# Fitting a minibinder to a DUF2188 domain-containing protein

A phenylalanine stands out on one strand of the target, a DUF2188 domain-containing protein: its nonpolar ring comes directly after a run of three charged residues.

Target sequence: MSESTVRCWLVKREFGDRNIVTIVYATPDGTQYQRRERSSTALQTGSPVTAAADIPESDLEAVSDDEIRERYATEATRTANQYDPDEPI

Starting minibinder, 88 residues: SVKKEIKEFAFKIFNEENITLNSAIKLKSKLEDIVEKSKLKDTKKDFLKKALQAVISYKFNESSDKEEERMEKVTEAKKLFTKFLESQ

Computed backbone of the complex, before any changes:
Amino acid sequence: MSESTVRCWLVKREFGDRNIVTIVYATPDGTQYQRRERSSTALQTGSPVTAAADIPESDLEAVSDDEIRERYATEATRTANQYDPDEPI
Amino acid sequence: SVKKEIKEFAFKIFNEENITLNSAIKLKSKLEDIVEKSKLKDTKKDFLKKALQAVISYKFNESSDKEEERMEKVTEAKKLFTKFLESQ
């Protein structure tokens, strides 16, 4: 039985130390998110980072800060307006 | 020179409208390999690798969970890259 998924949009790409990239996808209303960490090597050789991802609801976490919720909603909307869902960015 | 190649990389990243994160990382990795195989001192190699990361961070870290945090990261990347451009 497949789990219900939600279309989430890229809201954050952050380069940290040791070639780790933090990637965050959020629901369009900014209320839920999934944080991913990828090495630069994984990004070079693996699937590209795309504008959207279909994420099982059980893998989403709630955004508890009102300011962050608003920023994620704004950024998710911007990403959705600029790119097709499967478009690499 | 390696410094010149990094400047050309920065120019390409900042001016290429459709460059993706994955493509930029591949180019950065190629230049890091060139830096690593060079005869430069280790401290200079580390500085040049940080400059490469600063270019990508400046280009792509504009999406952040807080505006203040985003501006801080952009400002730090600008400072590092400016210092790189002024270095001899």

All structures and binding outcomes here are predictions, and none has been checked by experiment. Each mutant is made from the best design so far and compared with it.

## 1. K28F and S63I

This mutant is predicted to bind more strongly than the starting design. The start has no reliable placement on the target, whereas now binder F28, in helix 2, rests on target F15, and binder I63, in a loop, lies against target R71. Replacing polar side chains with nonpolar ones plausibly supplies surface to bury, though neither edit can be credited alone. Both are carried forward.

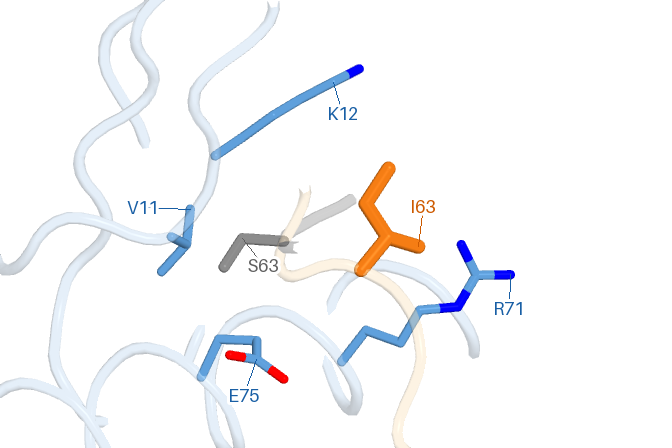
S63I beside target V11, K12, R71 and E75, with the old side chain gray, the new one orange and target residues blue. Here and below, any dashes link polar atoms that lie close in one sampled model; some don't hold up in repeat predictions, and the text doesn't count them.

## 2. F60V

With F60V, predicted binding improves. In binder helix 3, F60 lies against target R13 alone, while valine spans R13, E14 and F15 and makes a backbone hydrogen bond to R13. The binder shifts, bringing its L21 and I25 onto target L43, although I25 leaves target F15 and Q44. The smaller side chain may let the helix settle closer to the strand. The edit is kept.

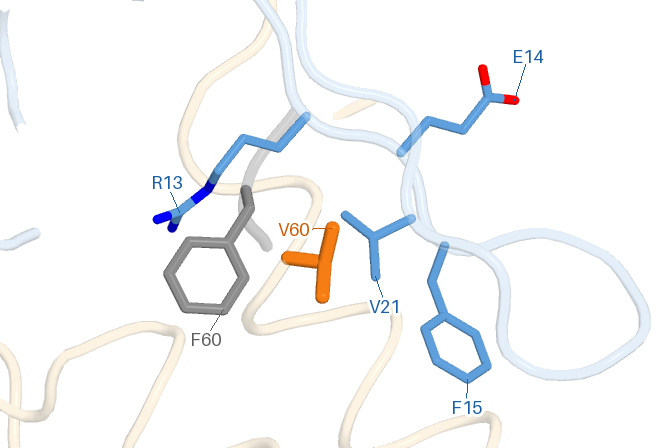
F60V with target R13, E14, F15 and V21.

## 3. S57N and V60I

These edits lower the predicted affinity. Binder S57 only grazes target F15, whereas asparagine presses against it and hydrogen-bonds to its backbone. Binder I60, however, loses valine's contact with F15, and binder K59 loses its backbone hydrogen bond to target R13. Even one extra carbon may disturb the fit at position 60, but N57 could share the blame. Neither edit is kept.

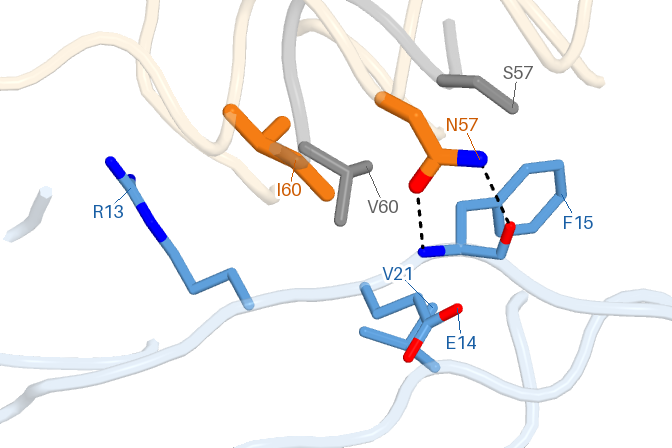
V60I and S57N with target R13, E14, F15 and V21.

## 4. F28W and E69Q

This mutant's modelled binding is weaker than that of the best design so far. Tryptophan meets target F15 and N19 just as phenylalanine does, while E69Q removes a faint contact between binder helix 4 and target K12. Binder E32 also loses its hydrogen bond to target N19, perhaps because the larger ring crowds it. Both edits are dropped.

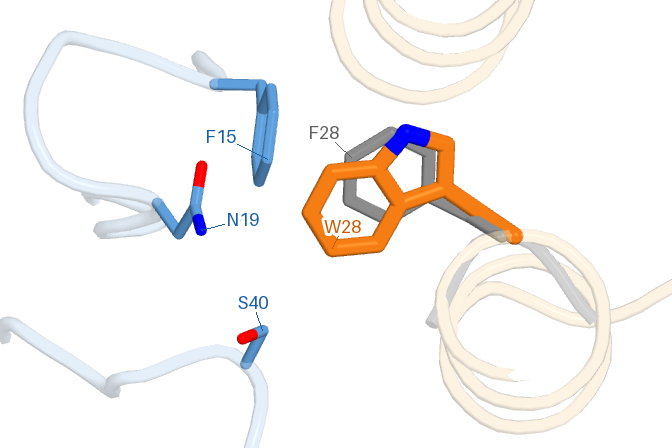
F28W with target F15, N19 and S40.

## 5. I63L and R70L

Predicted binding is greatly weakened, and no dependable complex emerges. In the best design so far, binder I63 nestles among target L10, V11, R13 and I89 and pairs its backbone with that of R13. Isoleucine's beta branch may suit this strand-like arrangement better than leucine does. R70L removes a likely repulsion from target R78, but its separate effect is unknown. The pair is discarded.

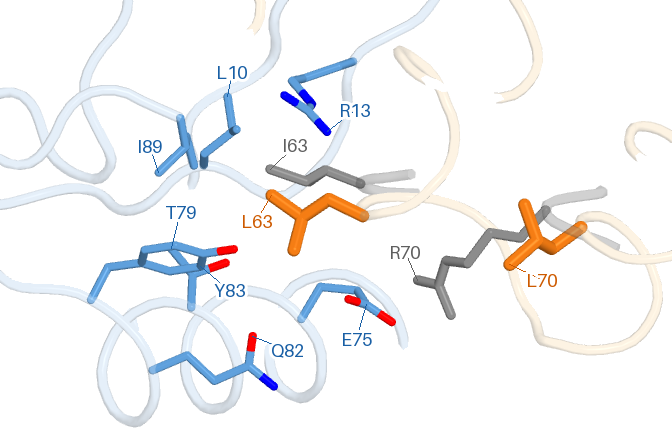
I63L and R70L with target residues including L10, R13, E75 and I89.

## 6. S57A

S57A leaves the predicted affinity about the same. Alanine sits against target F15, which serine only brushes. Binder N61 gains a hydrogen bond to the F15 backbone, and binder E62 a salt bridge with target R13. The contacts do not explain why these additions bring no benefit. Serine stays.

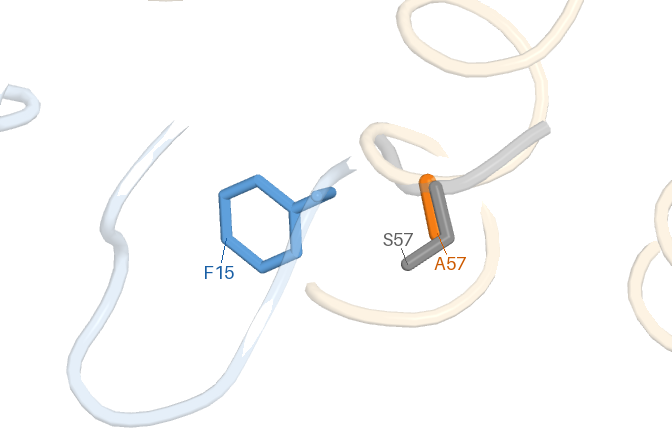
S57A with target F15.

## 7. V60M

The V60M mutant is expected to bind more weakly. Methionine still touches target R13 but gives up E14, F15 and the backbone hydrogen bond. Together with the phenylalanine and isoleucine variants, this suggests that compact shape matters more at binder position 60 than extra nonpolar surface. Valine stays.

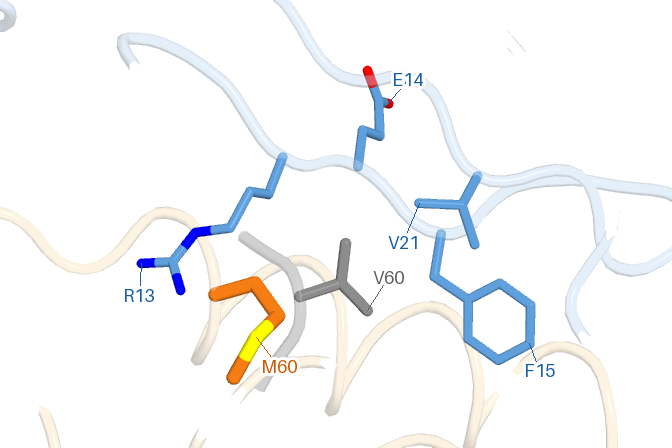
V60M with target R13, E14, F15 and V21.

## 8. N22D and F28M

Computed binding falls sharply, and the binder can no longer be placed with confidence. Binder N22 hydrogen-bonds to the backbone of target L43 and V49, and aspartate, though similar in shape, cannot donate to a backbone carbonyl. F28M meanwhile removes the flat ring lying on target F15 and N19. Either loss could be responsible, and both edits are dropped.

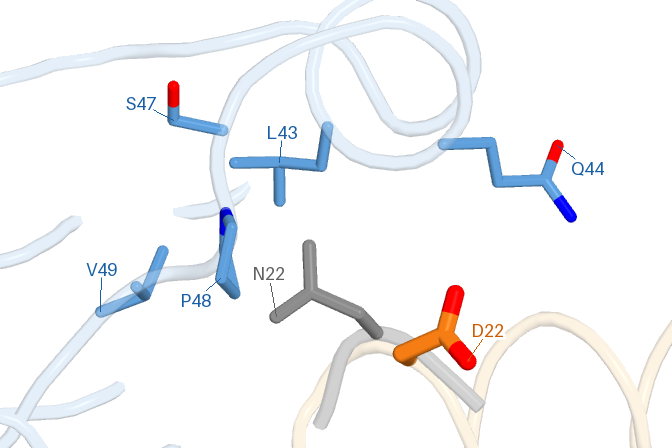
N22D with target L43, Q44, S47, P48 and V49.

## 9. F28L and K59E

These edits severely compromise the predicted affinity. Leucine retains target F15 but loses N19. Glutamate might seem a better neighbor than lysine for target R13, yet it makes no lasting contact, and the backbone hydrogen bond from binder position 59 disappears. The binder also shifts, and its N22 loses both bonds to the target backbone. Neither edit is kept.

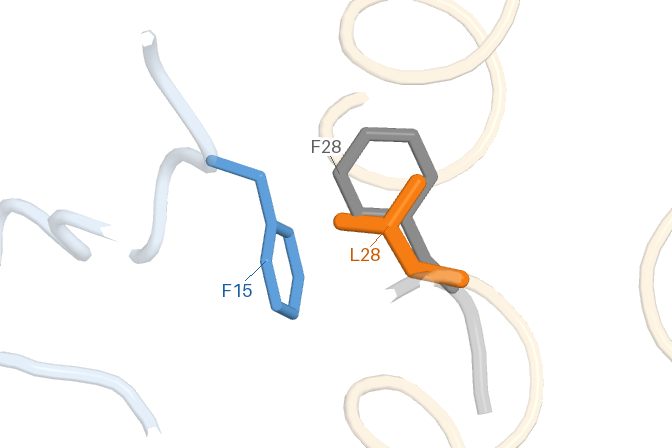
F28L with target F15, the old binder laid onto the new pose.

## 10. F28V

The F28V mutant is predicted to bind far more weakly, with no reliable bound arrangement. This single edit isolates binder position 28. Valine is nonpolar, but it is probably too short to cover target F15 and N19 as the ring does, and it is less favorable in a helix. Phenylalanine stays.

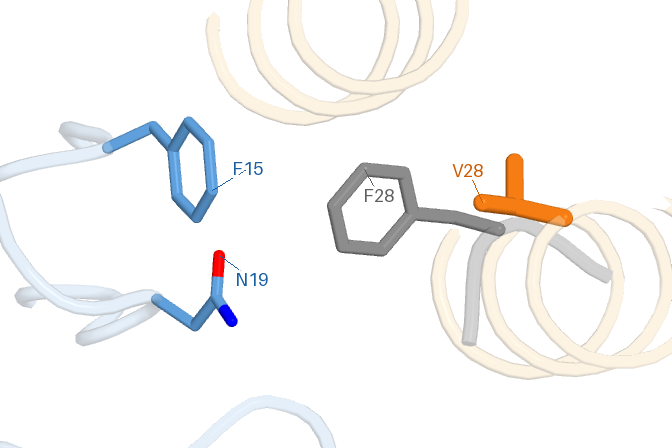
F28V with target F15 and N19.

## 11. L31V and S64G

Predicted binding improves with this pair. Binder position 31 makes no persistent target contact in either form. Binder S64 skims target V11, K12 and E75, whereas glycine makes a backbone hydrogen bond to target R71. Binder D65 loses its bonds to target V11 and R71, while binder N61 gains contacts with target E14 and F15. Glycine's flexibility may let the loop resettle, though L31V could act indirectly. Both edits are carried forward.

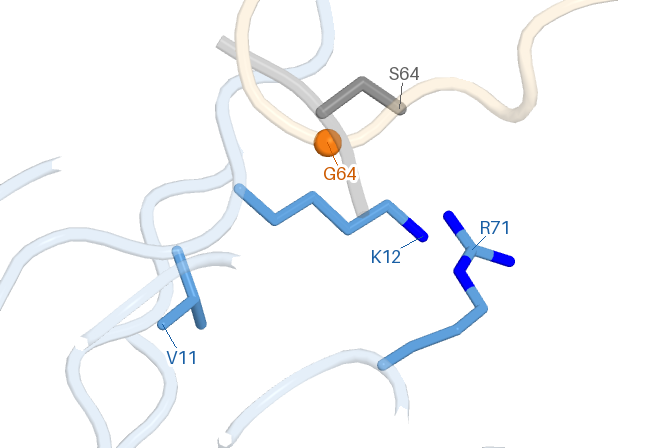
S64G with target V11, K12 and R71.

## 12. L21Q and I25T

These edits cut the predicted affinity steeply and leave the binder's placement uncertain. Binder L21 lies against target R13, L43 and V49, and binder I25 against target F15, S40 and L43. Making both polar probably spoils the nonpolar face that helix 2 presents to L43, since polar groups are costly to bury without partners. Both edits are discarded.

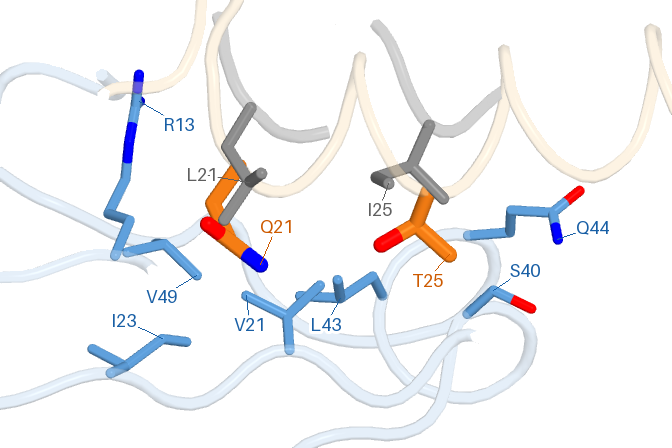
L21Q and I25T, laid onto the earlier design's pose, with target residues including R13, S40, L43 and V49.

## 13. K59R and D65P

This mutant's modelled binding is much weaker. Binder R59 only grazes target R13, without lysine's backbone hydrogen bond, and binder position 65 trades a faint contact with target R71 for equally faint ones with R78 and Q82. Binder I63 also loses its backbone pairing with R13. Proline may restrict the loop that supports this pairing, but the two edits cannot be separated. Neither is kept.

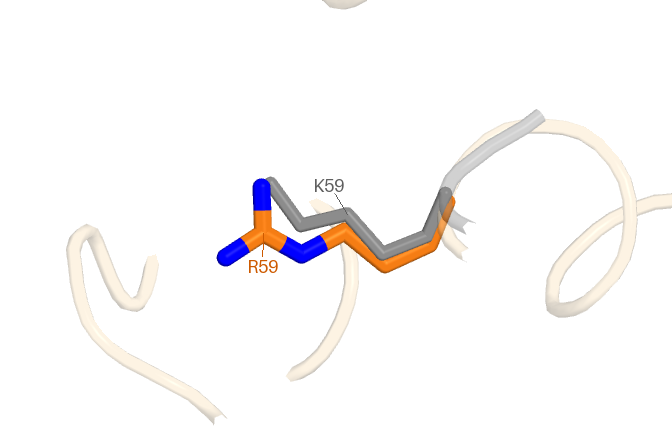
K59R, with no target residue close enough to be drawn.

## 14. S29D and Q53H

Predicted binding is essentially unchanged. Binder D29 keeps serine's hydrogen bond to target Q44 and adds one to S40. Binder H53 turns a glancing contact with target F15 into a firm one and bonds to the backbone of target G16. Losses elsewhere may offset these gains, including binder N22's bond to target V49 and binder I25's contact with target L43. The pair is not adopted.

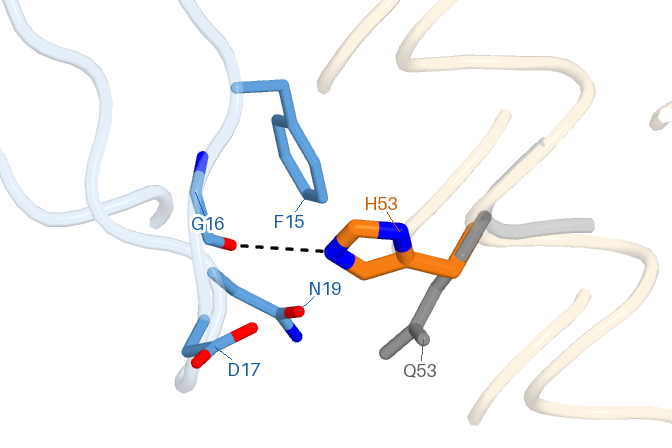
Q53H with target F15, G16, D17 and N19.

## 15. N22Q and S29L

These edits boost the predicted affinity. Binder N22 bonds to the backbone of target L43 and V49, whereas the longer glutamine reaches that of L43, Q44 and G46. Its amide plausibly suits the free carbonyls where this target helix ends. Binder L29 exchanges serine's hydrogen bond for close contact with target S40 and Q44. Either edit may contribute, and both are carried forward.

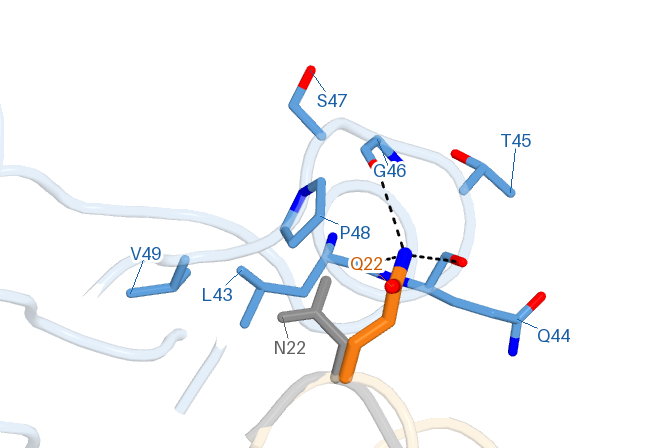
N22Q with the target stretch from L43 to V49.

## 16. L21E and Q22D

This mutant is expected to bind far more weakly, and it yields no trustworthy complex. L21E puts a charge where leucine lies against target L43 and V49, and Q22D removes the amide that bonds to the target backbone. Nearby target R13 apparently cannot make up for two adjacent carboxylates. Both edits are dropped.

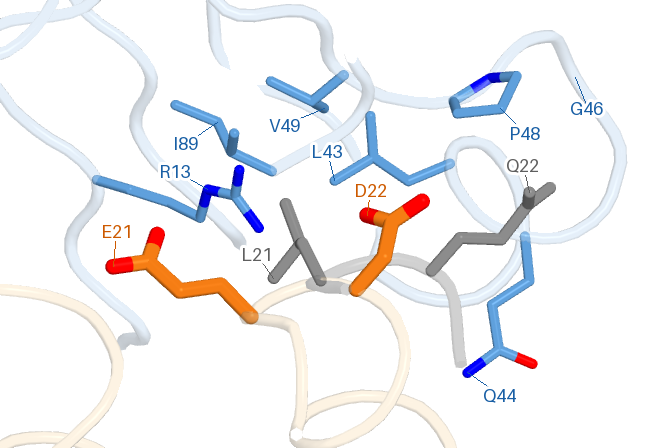
L21E and Q22D with target residues including R13, L43, Q44, G46 and V49.

## 17. K39G and Q53K

Computed binding stays on par with the best design so far. Binder position 39, in a loop, has no sustained target contact before or after. Binder K53 leans on target F15, which glutamine only brushes. As with histidine here, extra contact with that ring seems to add little. Neither edit is retained.

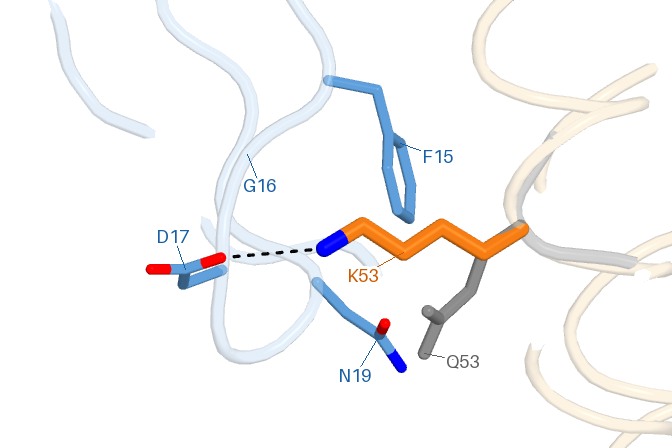
Q53K with target F15, G16, D17 and N19.

## 18. L29D and V60Q

These edits greatly reduce the predicted affinity, leaving no convincing bound structure. L29D removes the leucine resting on target S40 and Q44, and V60Q puts a longer, polar side chain where valine fits against target R13, E14 and F15. Aspartate at binder position 29 is tolerated in mutant 14, which points toward V60Q, although the surrounding sequence differs. Both edits are discarded.

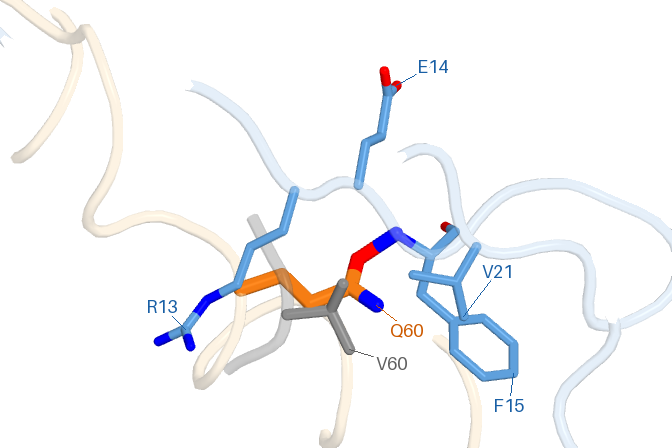
V60Q with target R13, E14, F15 and V21.

## What this target wants from a binder

The best design overall is mutant 15, which carries N22Q, K28F, S29L, L31V, F60V, S63I and S64G. It is predicted to bind far better than the start, through a confidently modelled interface.

Final sequence: SVKKEIKEFAFKIFNEENITLQSAIKLFLKVEDIVEKSKLKDTKKDFLKKALQAVISYKVNEIGDKEEERMEKVTEAKKLFTKFLESQ

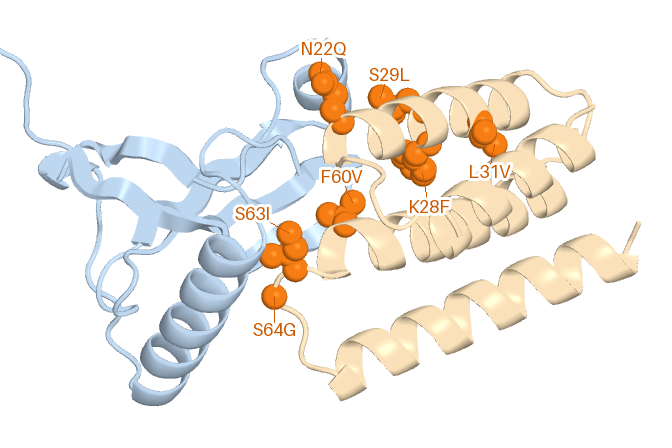
The whole final complex, with the target pale blue, the binder pale orange and side chains that differ from the start as orange spheres.

The predictions favor a binder that surrounds target F15 with well-fitted nonpolar side chains. On binder helix 2, that means phenylalanine at 28, with leucine at 21 and isoleucine at 25 extending the patch over target L43. Binder position 22 is best served by a neutral amide that can bond to the target backbone, with glutamine preferred when leucine occupies 29.

Along the target strand, the predictions favor a compact valine at binder position 60 and isoleucine at 63, with backbone hydrogen bonds from 59, 60 and 63 to target R13. Glycine at binder position 64 is favored together with valine at 31. Binder positions 39 and 53 appear permissive, and 57 accepts alanine.

The predictions argue most directly against valine at binder position 28 and bulkier side chains at 60. Paired edits also warn against other replacements for binder F28, polar residues at 21 and 25, aspartate at 22, replacing binder K59 or I63, and proline at 65.